# Nanobody side chains against an antibiotic biosynthesis monooxygenase

This nanobody covers a patch of helices and neighboring strands on an antibiotic biosynthesis monooxygenase from Actinomycetes. The helices mix basic and nonpolar side chains, while the strands present aromatic rings and prolines.

Target sequence: MYTFINRFTVSGDAAEFEGLLGKITEYMSRQPGFRSYKLYRSSNDPKVYVETAEWDDGGSHKQAVGRDGFRALVGPVMKLATAEPGPFELVSQQVG

Starting nanobody: EVQLVESGGGLVQAGGSLRLSCVASGIISDLFYMAWYRQPPGNERDWVATIVDDIIKYADSVKGRFTVSRDNAKNTLYLQMNSLEPEDTATYYCWDLRDQIWGQGTLVTVSS

Folding the sequences together gives this model.
């Protein structure tokens, strides 16, 4: 399982930002290997968002971001926000 | 496999300039979504700048002093650093979204 985490700081319209991320998520949800997505907004600073996504493997994520569907959607997001993507590895997990 | 190799770091006096290079090798897209980060000694990795297609964003601390550029023919991302300050001392890393890889870093030391 591969986890992608990205932190955004929104400088533009938040509703437009969320709408564009929704379009990206809809595209991603149709890609091979997609598992789940969550978008969080900081309760302390409403300009700050964190997204998490889970994929079958890094290759599936690599394929998805390499396709024109992703490339066409990500540019407009960057006009509304800065992104601080970072690789993360799972350190621990508890599941009920 | 894809590798990123940073170079161009070194010792420079405050007010000076350096240009860092990040050369990508292997199968890689056109450097579509890349970023520069830096890690000051004993500290966490801090975001410096991101390039996505033709859109470039900078951290406030480097805005106006640092410039990102890309040469797809050479598979190279550049970071031009001007008006360097001691606070810019760090190991600088490039990062690629598609392959989710970091380079090994290049050390920049800015003396006062």
């Amino acid at each position: 399982m591969y986890t992608f985490i990205n932190r955004f700081t929104v400088s533009g319209d938040a509703a437009e930002f969320e709408g564009l991320l929704g379009k990206i998520t809809e595209y991603m949800s149709r890609q091979p290997g997609f598992r789940s997505y969550k978008l969080y907004r900081s309760s302390n600073d409403p300009k700050v968002y964190v997204e998490t996504a889970e994929w079958d493997d890094g290759g599936s994520h690599k394929q998805a971001v390499g396709r024109d569907g992703f490339r066409a959607l990500v540019g407009p997001v960057m006009k509304l926000a800065t992104a601080e993507p970072g690789p993360f590895e799972l350190v621990s997990q508890q599941v009920g | 496999e894809v590798q990123l190799v940073e170079s161009g770091g070194g010792l420079v006096q405050a007010g000076g300039s350096l240009r860092l290079s990040c050369v990508a090798s292997g199968i890689i897209s056109d450097l579509f979504y890349m970023a520069w980060y830096r890690q000051p000694p004993g500290n966490e990795r801090d975001w410096v700048a991101t390039i996505v297609d033709d859109i470039i964003k900078y951290a406030d601390s480097v805005k106006g002093r640092f410039t990102v550029s890309r040469d797809n023919a050479k598979n190279t991302l550049y970071l031009q650093m001007n008006s360097l300050e001691p606070e810019d001392t760090a190991t600088y890393y490039c990062w690629d979204l598609r392959d989710q890889i970091w380079g090994q870093g290049t050390l920049v030391t800015v003396s006062s």

The structures, and each change's effect on binding, are computed rather than measured. Numbering is sequential along each chain. Each round makes replacements in the working design, meaning the best nanobody so far.

## Round 1: D30->L

D30->L in CDR1 is predicted to destabilize the complex. The aspartate forms a salt bridge with target R71, which leucine cannot supply. The variant has no reliable placement on the target, so the lost charge pairing is only a likely cause. D30 stays.

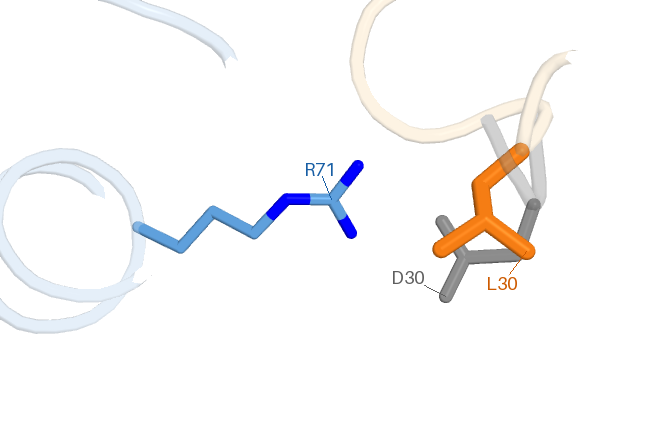
D30->L beside target R71, with the old side chain gray, the new one orange and the target residue blue. Throughout, dashed lines are the polar contacts of just the one model drawn; only those that persist from model to model count as bonds in the text.

## Round 2: V52->Y

The calculation disfavors V52->Y in CDR2. Valine rests against V74 and M78 on a target helix. Where tyrosine would settle is uncertain, but its ring may be too bulky for a spot that suits a compact nonpolar group. Valine is retained.

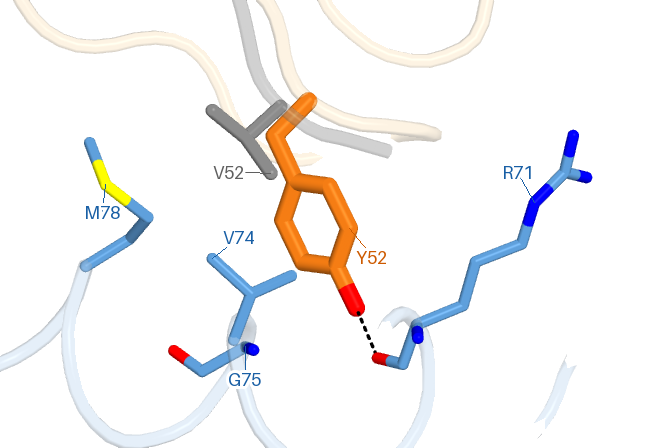
V52->Y with target R71, V74, G75 and M78.

## Round 3: D30->I, T50->D, D99->S

Together, D30->I, T50->D and D99->S come out behind in the prediction and are dropped. Binder D30 and D99 form salt bridges with target R71 and K62 respectively, while binder T50 hydrogen-bonds to the backbone of target A83. The new geometry is unresolved. Lost charge pairs could be responsible, as could a carboxylate placed near the target backbone.

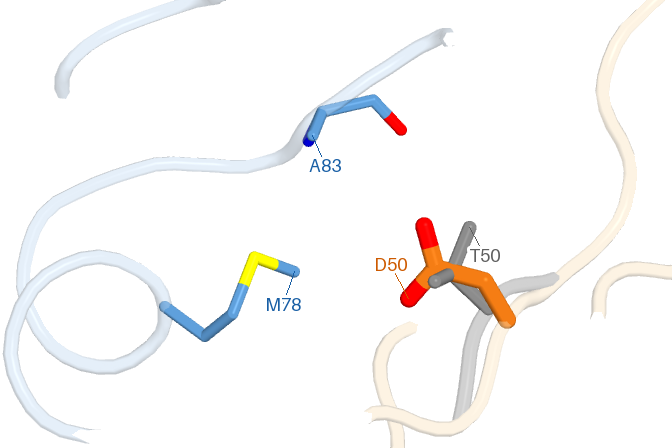
T50->D laid onto the earlier design's pose, near target M78 and A83.

## Round 4: V52->W, K57->S, L97->W

The set V52->W, K57->S and L97->W is expected to reduce affinity, so the starting design stands. Binder V52 touches target V74 and M78, binder K57 hydrogen-bonds to that methionine's backbone, and L97 in CDR3 meets target F4 and F70. No dependable arrangement emerges, though the tryptophans may crowd the interface and serine probably lacks lysine's reach.

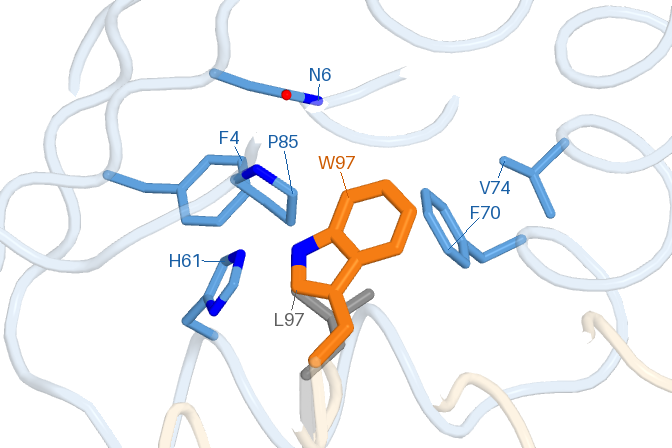
L97->W among target F4, H61, F70, V74 and P85.

## Round 5: F32->E, Y33->T

F32->E with Y33->T is inferior by the score and is discarded. These CDR1 rings both lie against target V74, with the phenylalanine also reaching target R71 and the tyrosine target P85. The variant cannot be placed with confidence, but smaller polar groups would plausibly cover this surface less well.

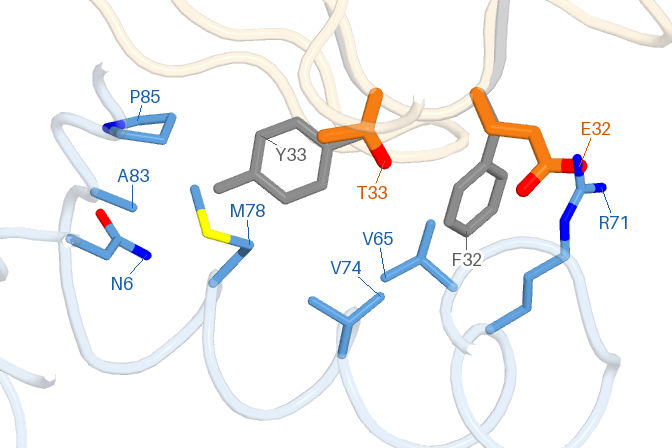
F32->E and Y33->T laid onto the earlier design's pose, with target R71, V74 and P85.

## Round 6: S29->D, R98->Q

S29->D and R98->Q are predicted to stabilize the complex, and both enter the working design. In CDR1, serine's hydrogen bond to target R71 becomes a salt bridge. In CDR3, the old arginine sits close to that same positive residue. Glutamine keeps the contacts with target K62 and V65 and adds a hydrogen bond to the lysine's backbone. Better electrostatics around target R71 is a reasonable inference, though neither replacement is tested alone.

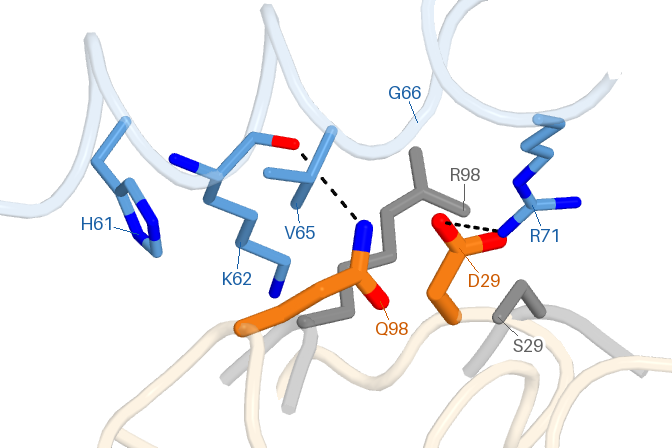
S29->D and R98->Q with target K62, V65 and R71.

## Round 7: D29->E, T50->A

The pair D29->E and T50->A falls behind the new working design in the prediction and is set aside. Binder D29 pairs with target R71, while T50 in CDR2 now only grazes target M78 and A83. Glutamate keeps the charge but may position it poorly. Without a trustworthy model of the variant, the cause remains open.

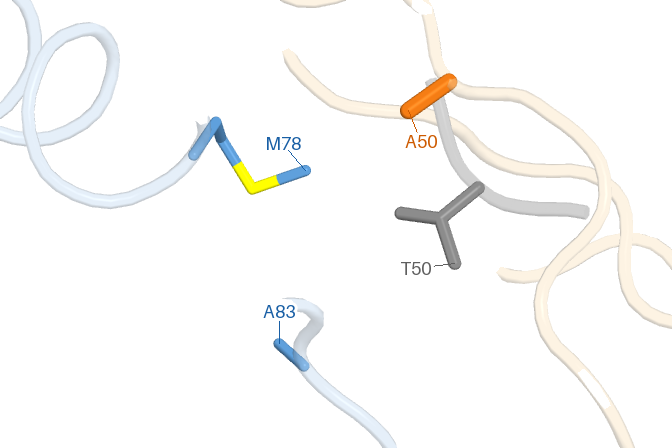
T50->A near target M78 and A83.

## Round 8: F32->Q, Y33->N, L97->Q

Combining F32->Q, Y33->N and L97->Q is expected to reduce affinity sharply, and none is kept. Beforehand, binder F32 lies against target R71 and V74, binder Y33 brushes target N6, V74 and A83, and binder L97 contacts target H61. The resulting binding mode is unclear, but swapping these side chains for amides probably removes too much nonpolar surface.

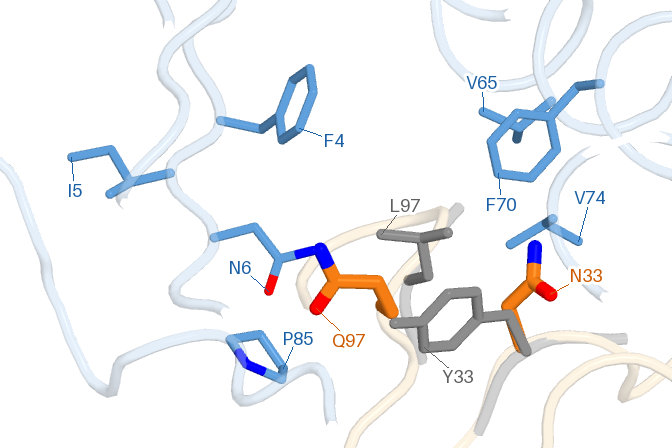
L97->Q and Y33->N laid onto the earlier design's pose, with target F4, N6, F70 and V74.

## Round 9: D29->S, Y33->W

D29->S plus Y33->W is disfavored by the calculation, leaving the working design unchanged. Serine gives up the salt bridge to target R71, and tryptophan enlarges a ring that only skims target N6, V74 and A83. Its own contacts are uncertain, so it may either fit badly or fail to offset the lost charge.

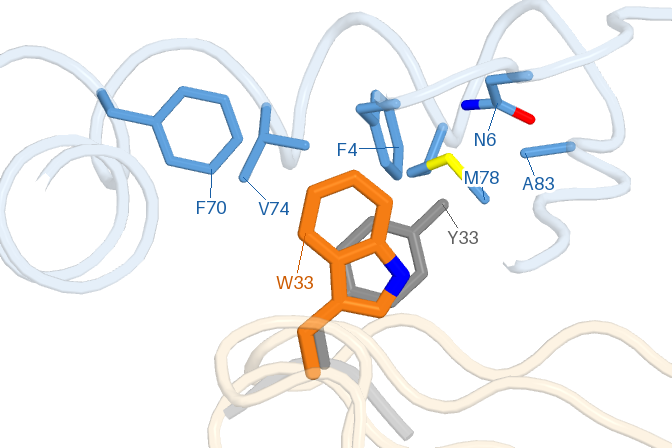
Y33->W with target N6, F70, V74, M78 and A83.

## Round 10: D30->I, V52->D

D30->I and V52->D are predicted to destabilize the complex substantially and are rejected. The first removes a salt bridge to target R71, and the second puts a charge where valine meets target V74 and M78. No convincing pose results. Stripping water from a carboxylate beside nonpolar residues would likely be costly.

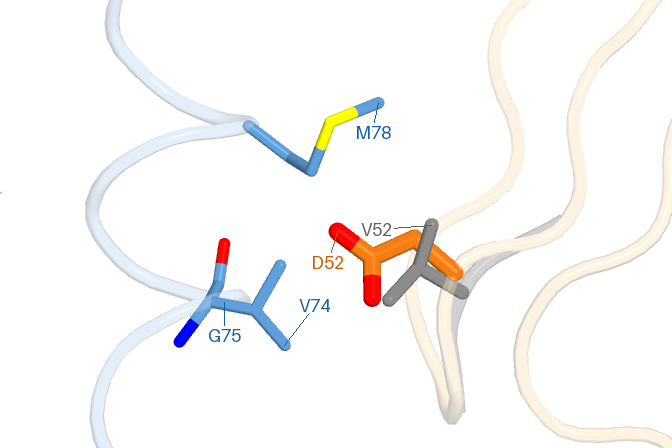
V52->D laid onto the earlier design's pose, beside target V74, G75 and M78.

## Round 11: I28->K, F32->L, V52->S

With I28->K, F32->L and V52->S, the design is far inferior by the score and goes no further. I28 in CDR1 has no consistent target contact, whereas binder F32 and V52 both touch target V74. The variant's placement is doubtful, but thinner nonpolar coverage is one possible cause, and added positive charge near a basic helix is another.

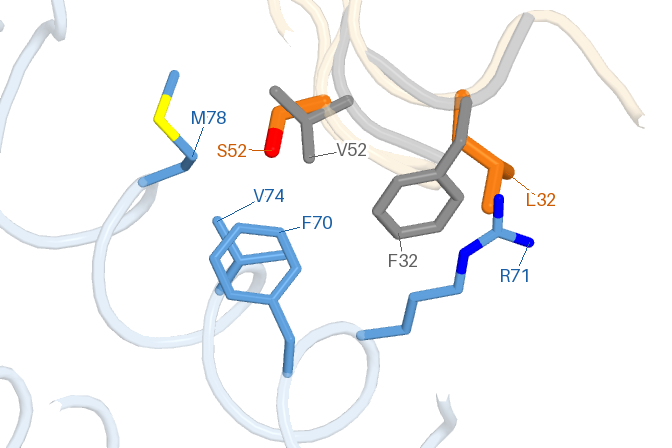
V52->S and F32->L laid onto the earlier design's pose, with target F70, R71, V74 and M78.

## Round 12: F32->Y, V52->A, D99->R

The calculation strongly disfavors F32->Y, V52->A and D99->R, so the working design holds. Tyrosine adds a hydroxyl to the ring beside target R71 and V74, alanine shortens the side chain against target V74 and M78, and arginine reverses the charge paired with target K62. Any could contribute, and the structure is too uncertain to separate them.

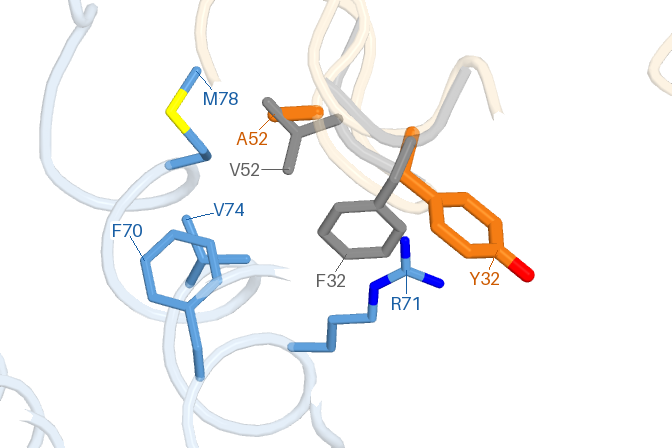
V52->A and F32->Y laid onto the earlier design's pose, near target R71, V74 and M78.

## Round 13: D29->S, T50->S, I55->L

D29->S, T50->S and I55->L come out behind in the prediction and are not adopted. Binder T50 makes little contact, but I55 in CDR2 sits against target G75, M78 and K79. New contacts cannot be assigned reliably. Losing the salt bridge from binder D29 to target R71 may matter, as may leucine's different branching.

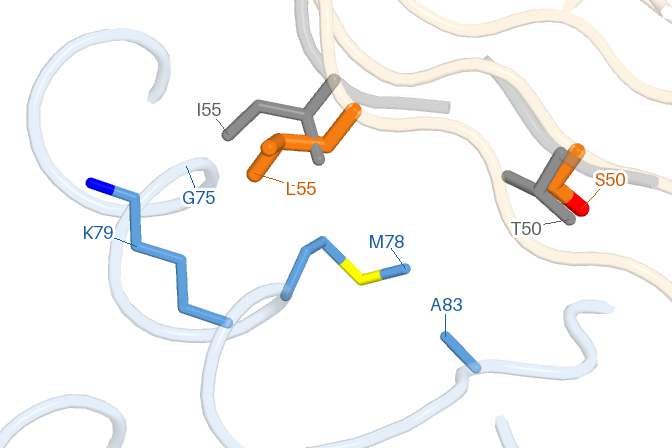
I55->L and T50->S with target G75, M78, K79 and A83.

## Round 14: I55->V

I55->V is expected to enhance affinity and joins the working design. Valine is one carbon smaller, remains beta-branched, and touches the same target residues, G75, M78 and K79.

Elsewhere, binder L97 trades target H61 for P85, framework Y37 loses its hydrogen bond to that proline's backbone, and binder K57 stops resting against target M78. These shifts do not clearly explain the gain, though the smaller branch may seat more easily against the helix.

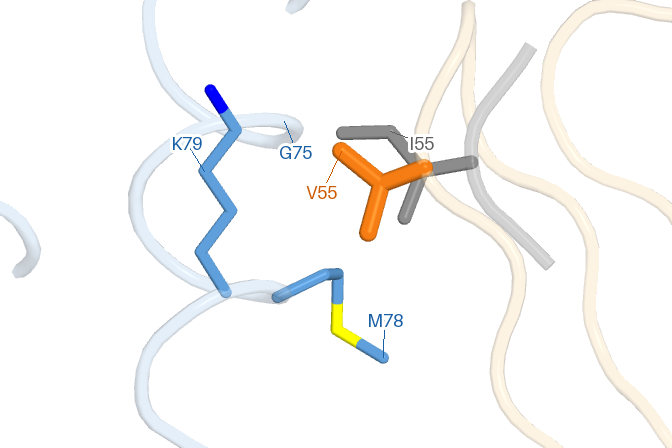
I55->V against target G75, M78 and K79.

## Round 15: D29->S, Q98->K

D29->S together with Q98->K lands far behind in the prediction and is dropped. At this stage binder D29 has no persistent contact, while binder Q98 lies along target K62 and V65 and hydrogen-bonds to target R71. The variant's pose is unsettled. Removing an acid while adding a base may suit this positive surface poorly, but neither replacement can be blamed individually.

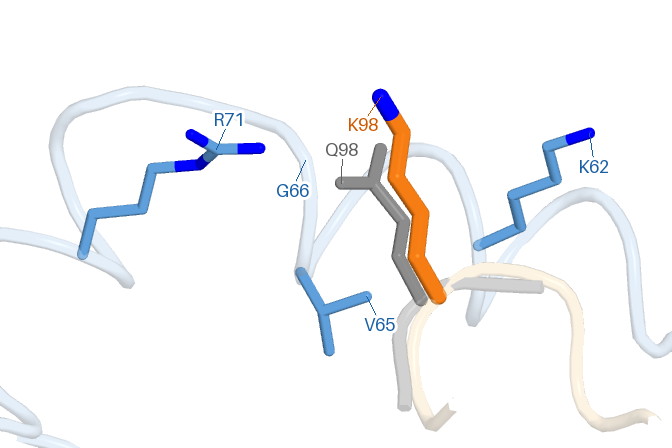
Q98->K with target K62, V65, G66 and R71.

## Round 16: F32->I, Q98->L, Q100->Y

A large reduction in affinity is expected from F32->I, Q98->L and Q100->Y, and none carries forward. They remove the ring against target R71 and V74, eliminate a hydrogen bond to that arginine, and enlarge the CDR3 residue touching target P87. With no firm structure for the variant, each remains a suspect.

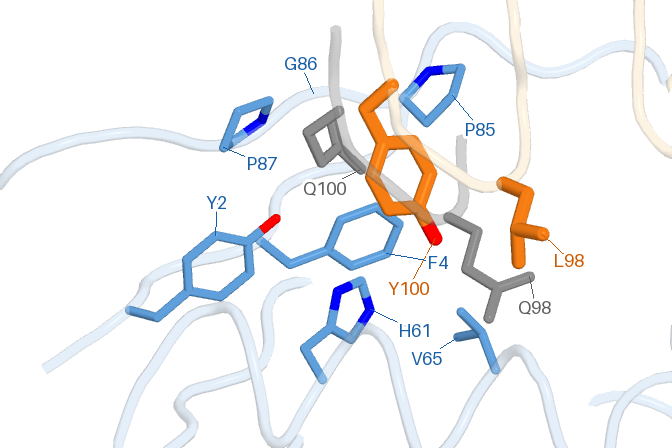
Q100->Y and Q98->L with target Y2, F4, V65, P85 and P87.

## Round 17: F32->Q

On its own, F32->Q is strongly disfavored by the calculation, so phenylalanine stays. Its ring contacts target R71 and V74, while glutamine's position cannot be established. A flat aromatic face probably suits the arginine and valine better than a flexible amide does. This replacement could account for much of round 8's result.

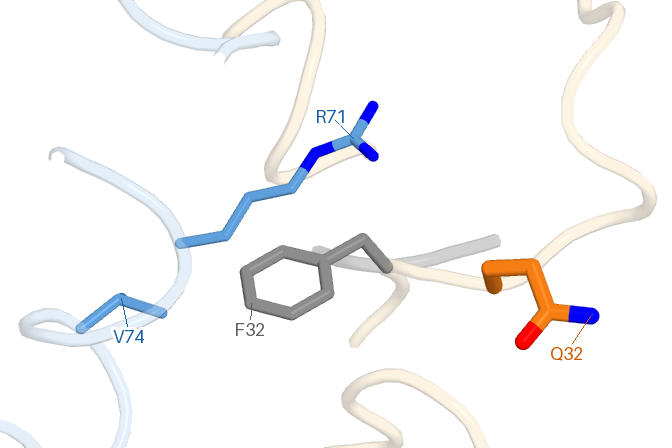
F32->Q beside target R71 and V74.

## Round 18: L97->F, Q98->K, D99->N

L97->F, Q98->K and D99->N are predicted to stabilize the complex greatly, and all are kept. Phenylalanine retains leucine's contacts with target F4, F70 and P85 and adds target V65. Lysine lacks glutamine's hydrogen bond to target R71 but runs along target K62, V65 and now G66. Asparagine exchanges the salt bridge to target K62 for a hydrogen bond.

Fuller nonpolar packing may explain the gain, but the credit belongs to the whole set. Q98->K also appears in round 15, so its value cannot be judged apart from the accompanying replacements.

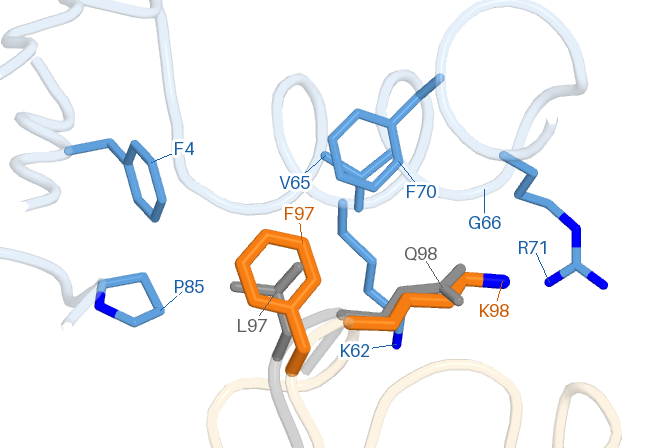
L97->F and Q98->K with target F4, K62, V65, G66, F70 and P85.

## What this target wants from a binder

The best design overall comes from round 18 and carries S29->D, I55->V, L97->F, R98->K and D99->N. It is far superior to the start by the score, with moderate confidence in its predicted interface.

Final nanobody: EVQLVESGGGLVQAGGSLRLSCVASGIIDDLFYMAWYRQPPGNERDWVATIVDDVIKYADSVKGRFTVSRDNAKNTLYLQMNSLEPEDTATYYCWDFKNQIWGQGTLVTVSS

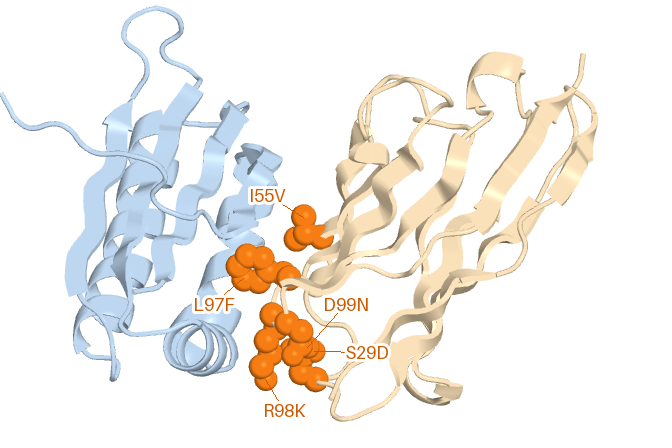
The final complex, with the target pale blue, the binder pale orange and side chains that differ from the start as orange spheres.

The predictions favor aspartates at binder positions 29 and 30 to pair with target R71, and phenylalanine at 32 against target R71 and V74. Binder Y33 extends that cover to target F70. In CDR2, they favor compact valines at 52 and 55 around target M78, with binder K57 reaching its backbone. Single replacements support the choices at 30, 32, 52 and 55, while the others rest on combinations.

In CDR3, the favored combination is F97 in the patch formed by target F4, V65, F70 and P85, with binder K98 along the helix and N99 hydrogen-bonding to target K62. Binder W95 and Q100 contact target P85 and P87 respectively.

The calculations argue against leucine at binder position 30, glutamine at 32 and tyrosine at 52. Every variant that alters D30, F32 or V52 comes out behind, so those are the residues to preserve first.